# Tuning a minibinder against a bacterial phosphoesterase

The target, a bacterial phosphoesterase or one domain of it: MKILVVSDTHGNYLAPVKILEETGAEMLIHLGDEINDALTLELIVDVPVIKIPGNCDHGVRDARERLESISGKLFFITHGDLYGVKSGLEKLINRTREHNASVVLFGHTHIPLIQNQEGVLLVNPGTLMAKSDLKSYALLTITPSKISAEIIYLP

The starting 63-residue minibinder: MSLHVRLDIDPKTGREIVTASLSGAKIADLPPEQQRIIDQIVEAQRRNDNRRVYRLAKEFFAQ

In silico complex, binder last:
């Protein structure tokens, strides 16, 4: 199963549409900032969309974090601001382990990351904000026996 | 054009392999600075220096 993970799109909902078409991803996960981009994507794309609000998304009813079982693996999904991810990953890793999740998806920093630490695979797709000097997204390939994570850097 | 950096984890041993690849362009057609970064990425991969691969990838389009 191939999953597109994007975050911090800040109005750029068209980039994920093009990426879905190019990659053939079967699911989109949007990590917030801004959740309105994910709401728009749900209306126009043909794949399931999982979304959460970020720190810029006020007054929304959506949960700030989610636990999702995907292809037999438990994912912790959060924007990251609640766990101080700009200052370190320890709180995020600890919370992920408390949930017995093996993967955490987060954003907020606008800096892509793949890191395997303390039995947790951490993935931050970076930002698709149109004006960013460092644009990226993540692809996850999941089988019952393994997960592969990839960062794709764009001009 | 895009630069791809993939982590594969061996489920039995936990061994991590990081590989980088360029899509949508030939290396020879890149500006000299981007060619130099690719050379450094290839060297980092041979040495299994995963942190350096990630760092160099972030610099690739920042030129």
């Amino acid at each position: 199963m191939k999953i597109l993970v994007v975050s911090d799109t800040h109005g750029n909902y068209l980039a994920p549409v093009k990426i879905l078409e190019e990659t053939g991803a079967e699911m989109l996960i949007h990590l917030g900032d801004e959740i309105n981009d994910a709401l728009t994507l749900e209306l126009i794309v043909d794949v399931p969309v999982i979304k959460i609000p970020g720190n810029c998304d006020h007054g929304v009813r959506d949960a700030r974090e989610r636990l999702e079982s995907i292809s037999g693996k438990l994912f912790f999904i959060t924007h990251g601001d609640l766990y101080g991810v700009k200052s370190g990953l320890e709180k995020l890793i600890n919370r992920t382990r408390e949930h017995n999740a093996s993967v955490v998806l987060f954003g907020h920093t606008h800096i892509p990351l793949i890191q395997n630490q303390e039995g947790v695979l951490l993935v931050n797709p970076g930002t698709l904000m149109a004006k960013s000097d460092l644009k990226s997204y993540a692809l996850l390939t999941i089988t019952p026996s393994k997960i592969s994570a990839e960062i794709i850097y764009l001009p | 054009m895009s630069l791809h950096v993939r982590l594969d984890i061996d489920p039995k041993t936990g061994r991590e392999i990081v590989t980088a690849s360029l899509s949508g362009a030939k290396i020879a057609d890149l500006p000299p600075e981007q060619q130099r970064i690719i050379d450094q990425i290839v060297e980092a991969q041979r040495r299994n220096d995963n942190r350096r691969v990630y760092r160099l990838a972030k610099e690739f389009f920042a030129q």

The site centres on the target strand from Lys146 to Leu154, which pairs with the binder's first strand through backbone hydrogen bonds. Beside it, the binder's second helix lies over the target's Ile111, Pro112, Ile114 and Tyr153. Throughout, residues numbered up to 63 are the binder's, and higher numbers are the target's.

Every structure and every change in binding described here is predicted by computation, not measured. Each variant is built on the running best and compared with it.

## 1. p.Leu3Val, p.Leu7Ala and p.Lys58Asn

The binder's Leu3 pairs its backbone with the target's Tyr153. Leu7 rests on Ile114 and makes backbone hydrogen bonds with Ser148 and Ala149, while Lys58 lies against Ile111, Pro112 and Tyr153.

The variant underperforms badly in silico. Val3 adds contact with Tyr153, Ala7 loses the Ser148 bond, and Asn58 trades Ile111 and Pro112 for Leu134 and a hydrogen bond to Tyr153. Glu16 also loses its bond to Asn116. Shrinking Leu7 may cost hydrophobic burial, but the mutations cannot be judged separately.

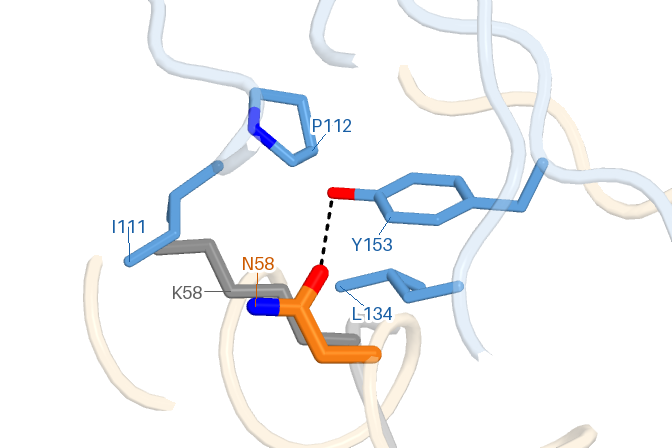
p.Lys58Asn beside the target's Ile111, Pro112, Leu134 and Tyr153, with the old side chain gray, the new one orange and target residues blue. The close-ups each come from a single predicted structure, whose polar contacts are dashed; the text goes by what most predictions agree on, which may be fewer bonds.

## 2. p.Arg6Pro

Arg6, midway along the binder's first strand, leans on the target's Glu150.

The modelled interface deteriorates sharply, and no reliable placement of the binder emerges. Proline lacks a backbone NH and restricts the chain's geometry, so it probably distorts the pairing strand.

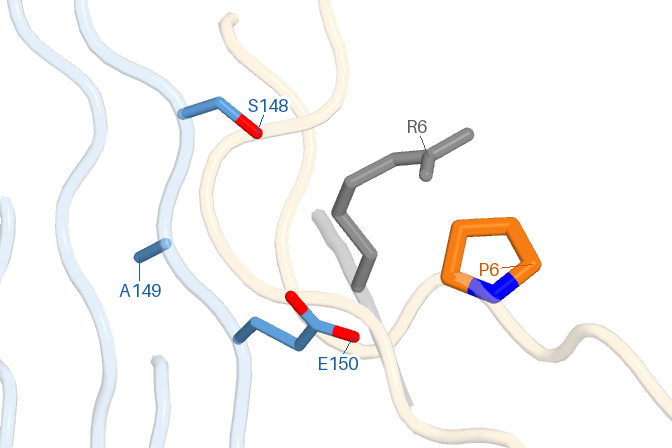
p.Arg6Pro, overlaid on the earlier pose, with the target's Ser148, Ala149 and Glu150.

## 3. p.Ala57Asp

Ala57, on the binder's second helix, touches the target's Tyr153.

This variant outperforms the start in silico and becomes the running best. Asp57 keeps the contact and adds a hydrogen bond to Tyr153, whose hydroxyl suits a carboxylate. Elsewhere, Ile9 gains side-chain contact and backbone pairing with Ile147, Arg6 approaches the like-charged Lys146, and the Leu7–Ser148, Tyr54–Ile114 and Lys58–Ile111 contacts disappear. The benefit could come from this wider adjustment as much as from the new bond.

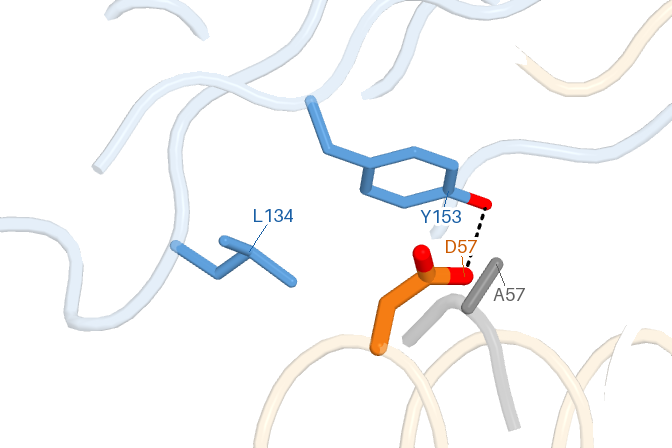
p.Ala57Asp with the target's Leu134 and Tyr153.

## 4. p.Arg6Gln

Arg6 now sits against the target's Glu150 and near the positive Lys146.

With glutamine, predicted binding falls steeply. Gln6 keeps the Glu150 contact and bonds to Ser148, but the binder's Gln45, Asn48 and Asn50 lose contacts with Ile114, Gln115 and Leu113, respectively. Arginine's charge near Glu150 may be worth more than relief from the repulsion with Lys146.

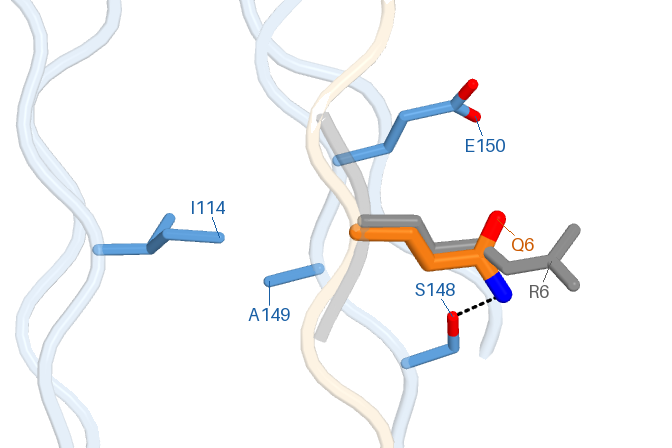
p.Arg6Gln with the target's Ile114, Ser148, Ala149 and Glu150.

## 5. p.His4Leu, p.Ile9Val and p.Phe61Trp

His4 hydrogen-bonds to the target's Glu150 and touches Ile152. Ile9 meets Asn116 and Ile147, and Phe61 covers Leu134, Tyr153 and Pro155.

Together they underperform by a wide margin in silico. Leu4 loses Glu150, Val9 loses side-chain contact with Ile147, and Trp61 retains only Pro155. Asp57's bond to Tyr153 also goes. Any of these losses could contribute.

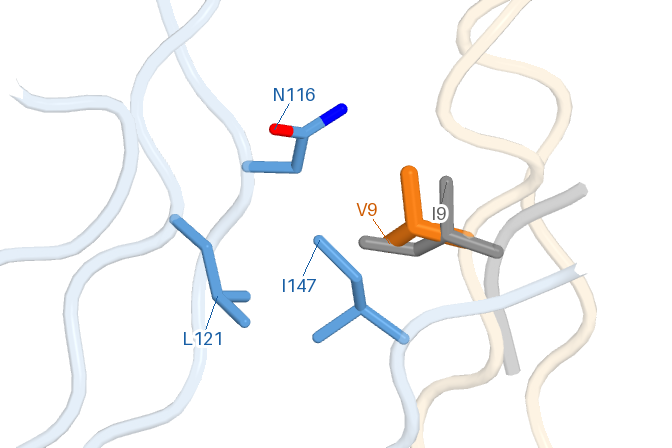
p.Ile9Val with the target's Asn116, Leu121 and Ile147.

## 6. p.Leu7Glu

Leu7 rests on the target's Ile114 and pairs its backbone with Ala149.

The computed interface deteriorates markedly. Glu7 keeps both contacts, though Ile9's side chain slips off Ile147. The likely cost is stripping water from a charged group in largely hydrophobic surroundings.

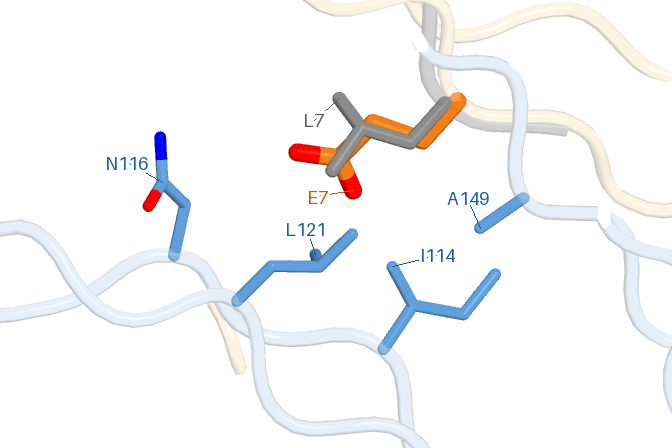
p.Leu7Glu with the target's Ile114, Asn116, Leu121 and Ala149.

## 7. p.His4Phe, p.Ile9Leu and p.Arg51Asn

His4 engages the target's Glu150 and Ile152, Ile9 meets Asn116 and Ile147, and Arg51 only grazes Lys86 and Ile111.

The combination underperforms heavily in silico and yields no trustworthy pose. Phenylalanine cannot reproduce histidine's hydrogen bond to Glu150, which makes it one suspect among the three.

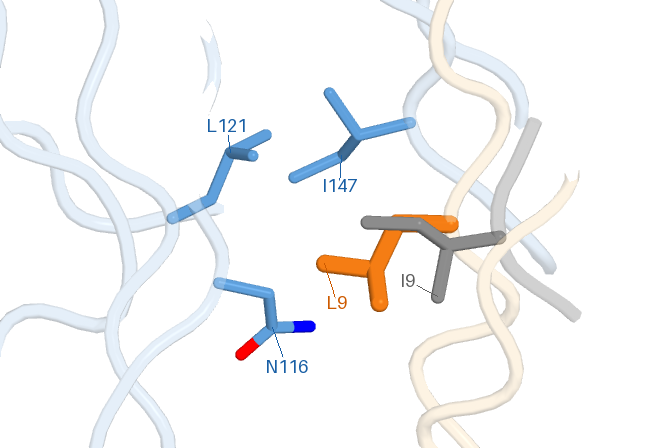
p.Ile9Leu with the target's Asn116, Leu121 and Ile147.

## 8. p.Leu7Met

This mutation returns to Leu7, the binder's contact with Ile114 and Ala149.

Predicted binding holds about level, and the running best stays. Met7 preserves both contacts. Ile9 loses side-chain contact with Ile147, as it does with Glu7, which suggests that charge explains glutamate's penalty better than that shared loss.

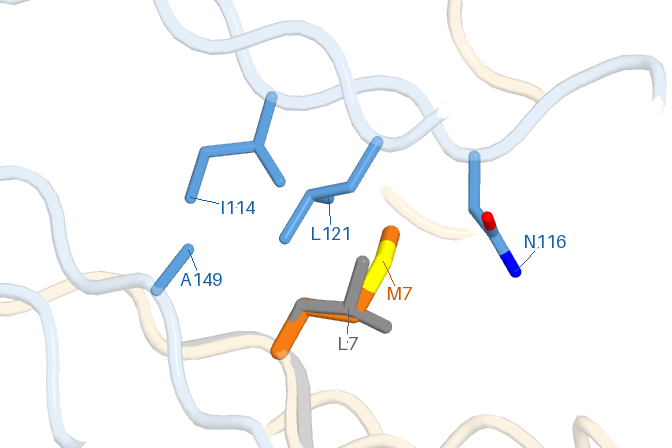
p.Leu7Met with the target's Ile114, Asn116, Leu121 and Ala149.

## 9. p.Met1Leu

Met1, at the binder's tip, just brushes the target's Pro155.

The modelled interface is essentially unchanged, and the mutation is not kept. Leu1 is equally peripheral. Asp57's hydrogen bond to Tyr153 disappears without evident cost, so that bond may be dispensable.

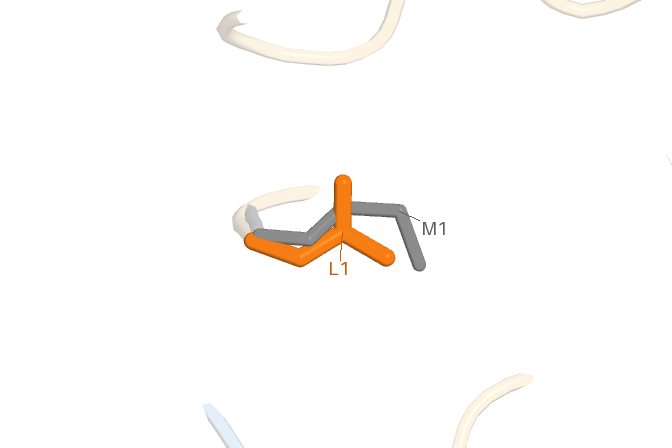
p.Met1Leu, with no target residue near enough to be drawn.

## 10. p.Glu16Arg

Glu16, on the binder's second strand, hydrogen-bonds to the target's Asn116.

The variant underperforms in silico. Arg16 hardly reaches Asn116, although Gln45 gains contact with Ile114. Replacing a hydrogen-bond acceptor with a longer, positive donor probably spoils the match to the asparagine amide.

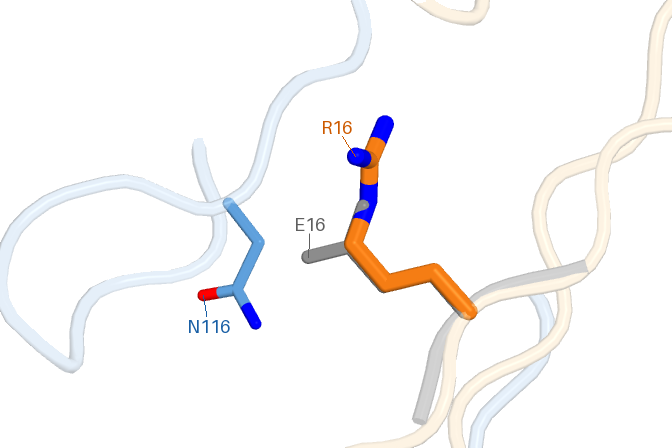
p.Glu16Arg with the target's Asn116.

## 11. p.Lys58Arg

In the running best, Lys58 forms a salt bridge with the target's Asp133 and touches Leu134.

The two designs perform about equally in silico, so lysine stays. Arg58 reproduces both contacts, as might be expected of another long, positive side chain.

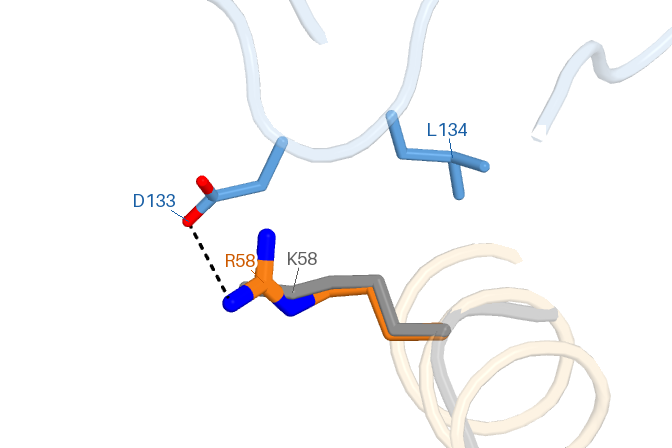
p.Lys58Arg with the target's Asp133 and Leu134.

## 12. p.His4Phe, p.Glu16Ile and p.Asn50Leu

His4 bonds to the target's Glu150 and Glu16 to Asn116. Asn50 touches Leu113 and bonds to both Gln115 and the Ile114 backbone.

The modelled interface deteriorates severely, leaving the binder's position uncertain. All three replacements remove hydrogen-bonding side chains, and their combined loss is a plausible cause.

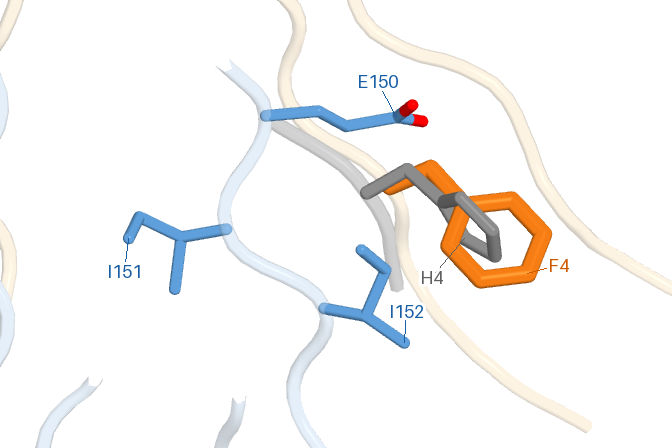
p.His4Phe, overlaid on the earlier pose, with the target's Glu150, Ile151 and Ile152.

## 13. p.Leu3Met

Leu3 holds the target's Tyr153 through its backbone.

Methionine makes no appreciable difference in silico and is not carried forward. Met3 keeps the pairing and adds side-chain contact with Tyr153, while Phe61's contact and Asp57's bond with that tyrosine vanish. Gains and losses may cancel.

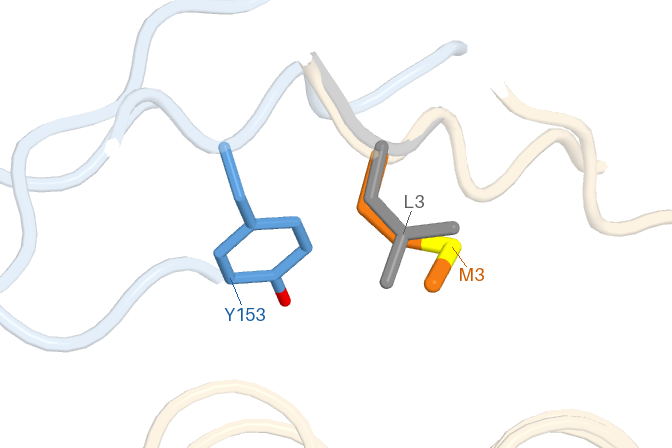
p.Leu3Met with the target's Tyr153.

## 14. p.Leu3Ile, p.Asn50Tyr and p.Phe61Leu

Leu3 pairs with the target's Tyr153, Asn50 engages Leu113, Ile114 and Gln115, and Phe61 spans Leu134, Tyr153 and Pro155.

The computed interface deteriorates. Ile3 touches Tyr153 but loses the backbone pairing, Tyr50 meets Ile111 and Leu113 without asparagine's hydrogen bonds, and Leu61 keeps only Tyr153. Val5 also leaves Tyr153. New contacts, including Ser2's bond to the Tyr153 backbone, apparently fail to compensate.

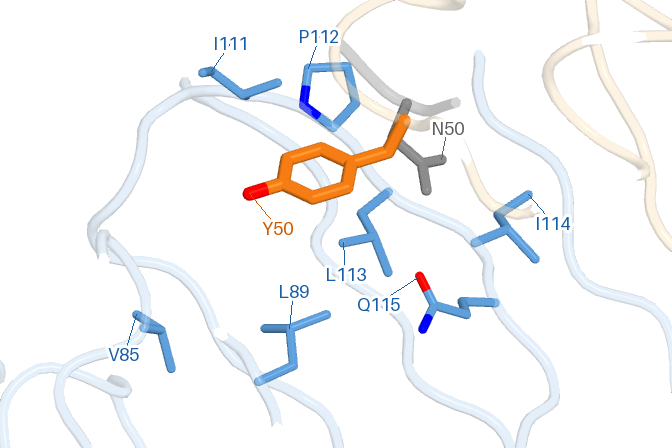
p.Asn50Tyr with the target's Ile111, Pro112, Leu113, Ile114 and Gln115 among its neighbours.

## 15. p.Leu7Lys

Here a positive side chain replaces Leu7, which lies on the target's Ile114 and pairs with Ala149.

In silico, the variant underperforms greatly. Lys7 retains those contacts and even bonds to the Ile114 backbone. Since glutamate also fares poorly while methionine is tolerated, this spot appears to penalize charge of either sign.

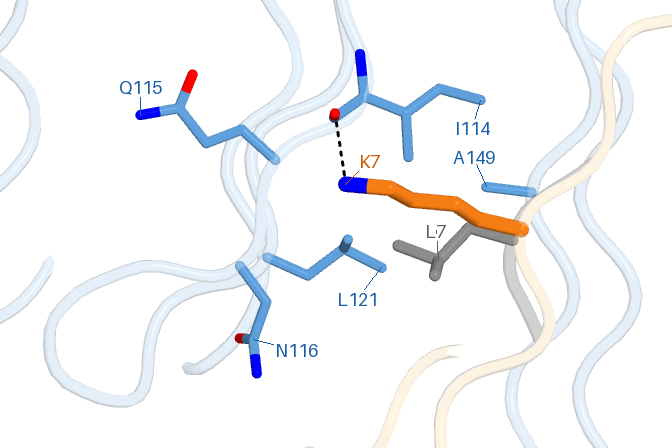
p.Leu7Lys with the target's Ile114, Gln115, Asn116, Leu121 and Ala149.

## 16. p.Leu3Phe

An aromatic ring replaces Leu3, the backbone partner of the target's Tyr153.

The modelled interface deteriorates substantially. Phe3 keeps the pairing and touches Tyr153, but Val5 loses its contact there. A rigid ring may crowd a space that flexible methionine can fit, though the contacts hardly explain so large a drop.

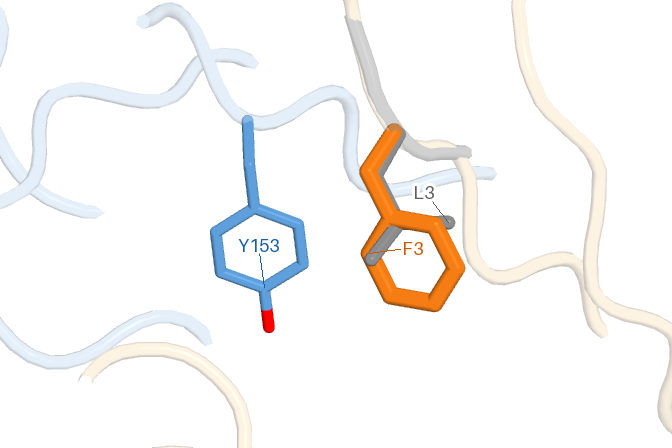
p.Leu3Phe with the target's Tyr153.

## 17. p.Leu3Ser, p.Glu16Lys and p.Tyr54Arg

Leu3 pairs with the target's Tyr153, Glu16 bonds to Asn116, and Tyr54 covers Ile111, Pro112 and Leu134.

This variant falls far behind in silico, with no dependable pose. Lys16 repeats the charge reversal of Arg16, and Arg54 puts a charge where a ring meets a hydrophobic patch. Either could matter, as could the small, polar Ser3.

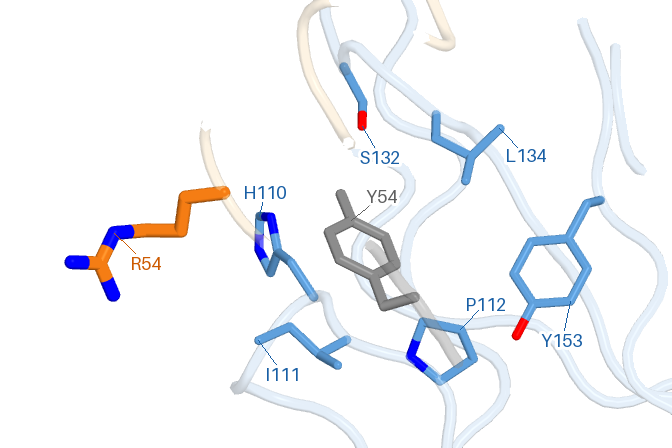
p.Tyr54Arg, overlaid on the earlier pose, with target residues including Ile111, Pro112, Leu134 and Tyr153.

## 18. p.Ile9Leu

Ile9 touches the target's Asn116 and Ile147 and pairs with the latter's backbone.

Predicted binding is about the same, so isoleucine remains. Leu9 keeps Asn116 and the pairing but loses side-chain contact with Ile147, while Asp8 and Pro11 gain contact with Lys146. This tolerance suggests that variant 7 suffers from its other mutations or from the combination.

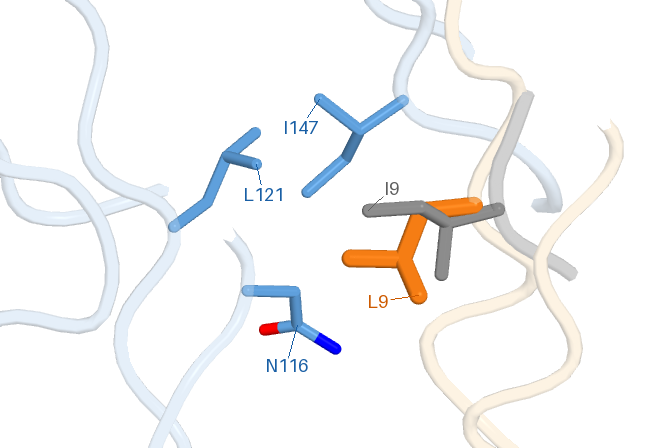
p.Ile9Leu with the target's Asn116, Leu121 and Ile147.

## 19. p.Leu3Val, p.Pro11Leu and p.Lys58Glu

Leu3 pairs with the target's Tyr153, Pro11 touches Ser145 from a binder loop, and Lys58 meets Asp133 and Leu134.

The modelled interface improves, and all three mutations enter the running best. Val3 keeps its pairing. Leu11 reaches Lys73, Ser145, Lys146 and Ile147 and forms a backbone hydrogen bond with Ser145, plausibly using the NH that proline lacks. Glu58 retains Leu134 but gives up the salt bridge. Arg6 is no longer close to Lys146, and Asp57 loses its bond to Tyr153. The extended pairing is an attractive explanation, but no variant isolates it.

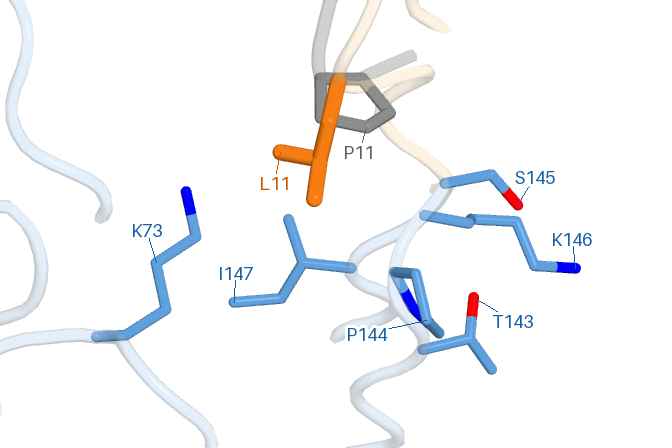
p.Pro11Leu with the target's Lys73, Thr143, Pro144, Ser145, Lys146 and Ile147.

## The resulting design

Variant 19 is the best overall: MSVHVRLDIDLKTGREIVTASLSGAKIADLPPEQQRIIDQIVEAQRRNDNRRVYRLDEEFFAQ

It carries p.Leu3Val, p.Pro11Leu, p.Ala57Asp and p.Lys58Glu, far outperforms the start in silico and has a confidently predicted interface.

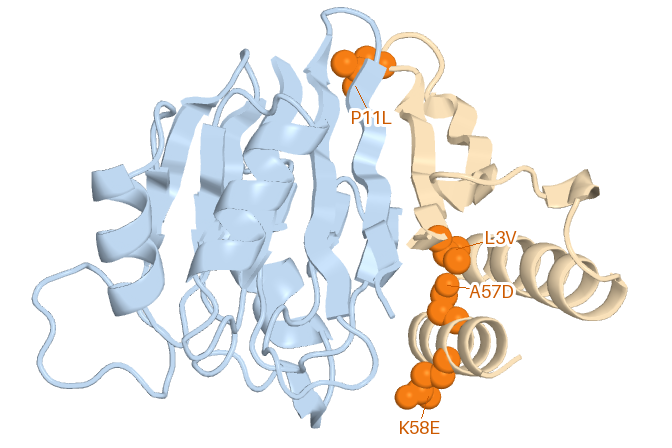
The whole final complex, with the target pale blue, the binder pale orange and side chains that differ from the start as orange spheres.

## What this target wants

The predictions favor continuous backbone pairing, with binder positions 3, 5, 7, 9 and 11 facing the target's Tyr153, Ile151, Ala149, Ile147 and Ser145. Nonaromatic hydrophobic side chains suit these positions: leucine or methionine at 7, isoleucine or leucine at 9, and leucine, methionine or, in the best combination, valine at 3. Leu11 also has support only in combination.

Around that strand, the models favor Arg6 near Glu150, Glu16 at Asn116 and Asp57 beside Tyr153, although Asp57's hydrogen bond seems optional. His4 and Asn50 supply hydrogen bonds, while Tyr54 and Phe61 cover hydrophobic surface. These four look worth keeping, but are only ever changed alongside other residues. Position 58 does not appear to need its salt bridge.

The predictions argue against proline or glutamine at 6, either charge at 7, phenylalanine at 3 and a positive side chain at 16.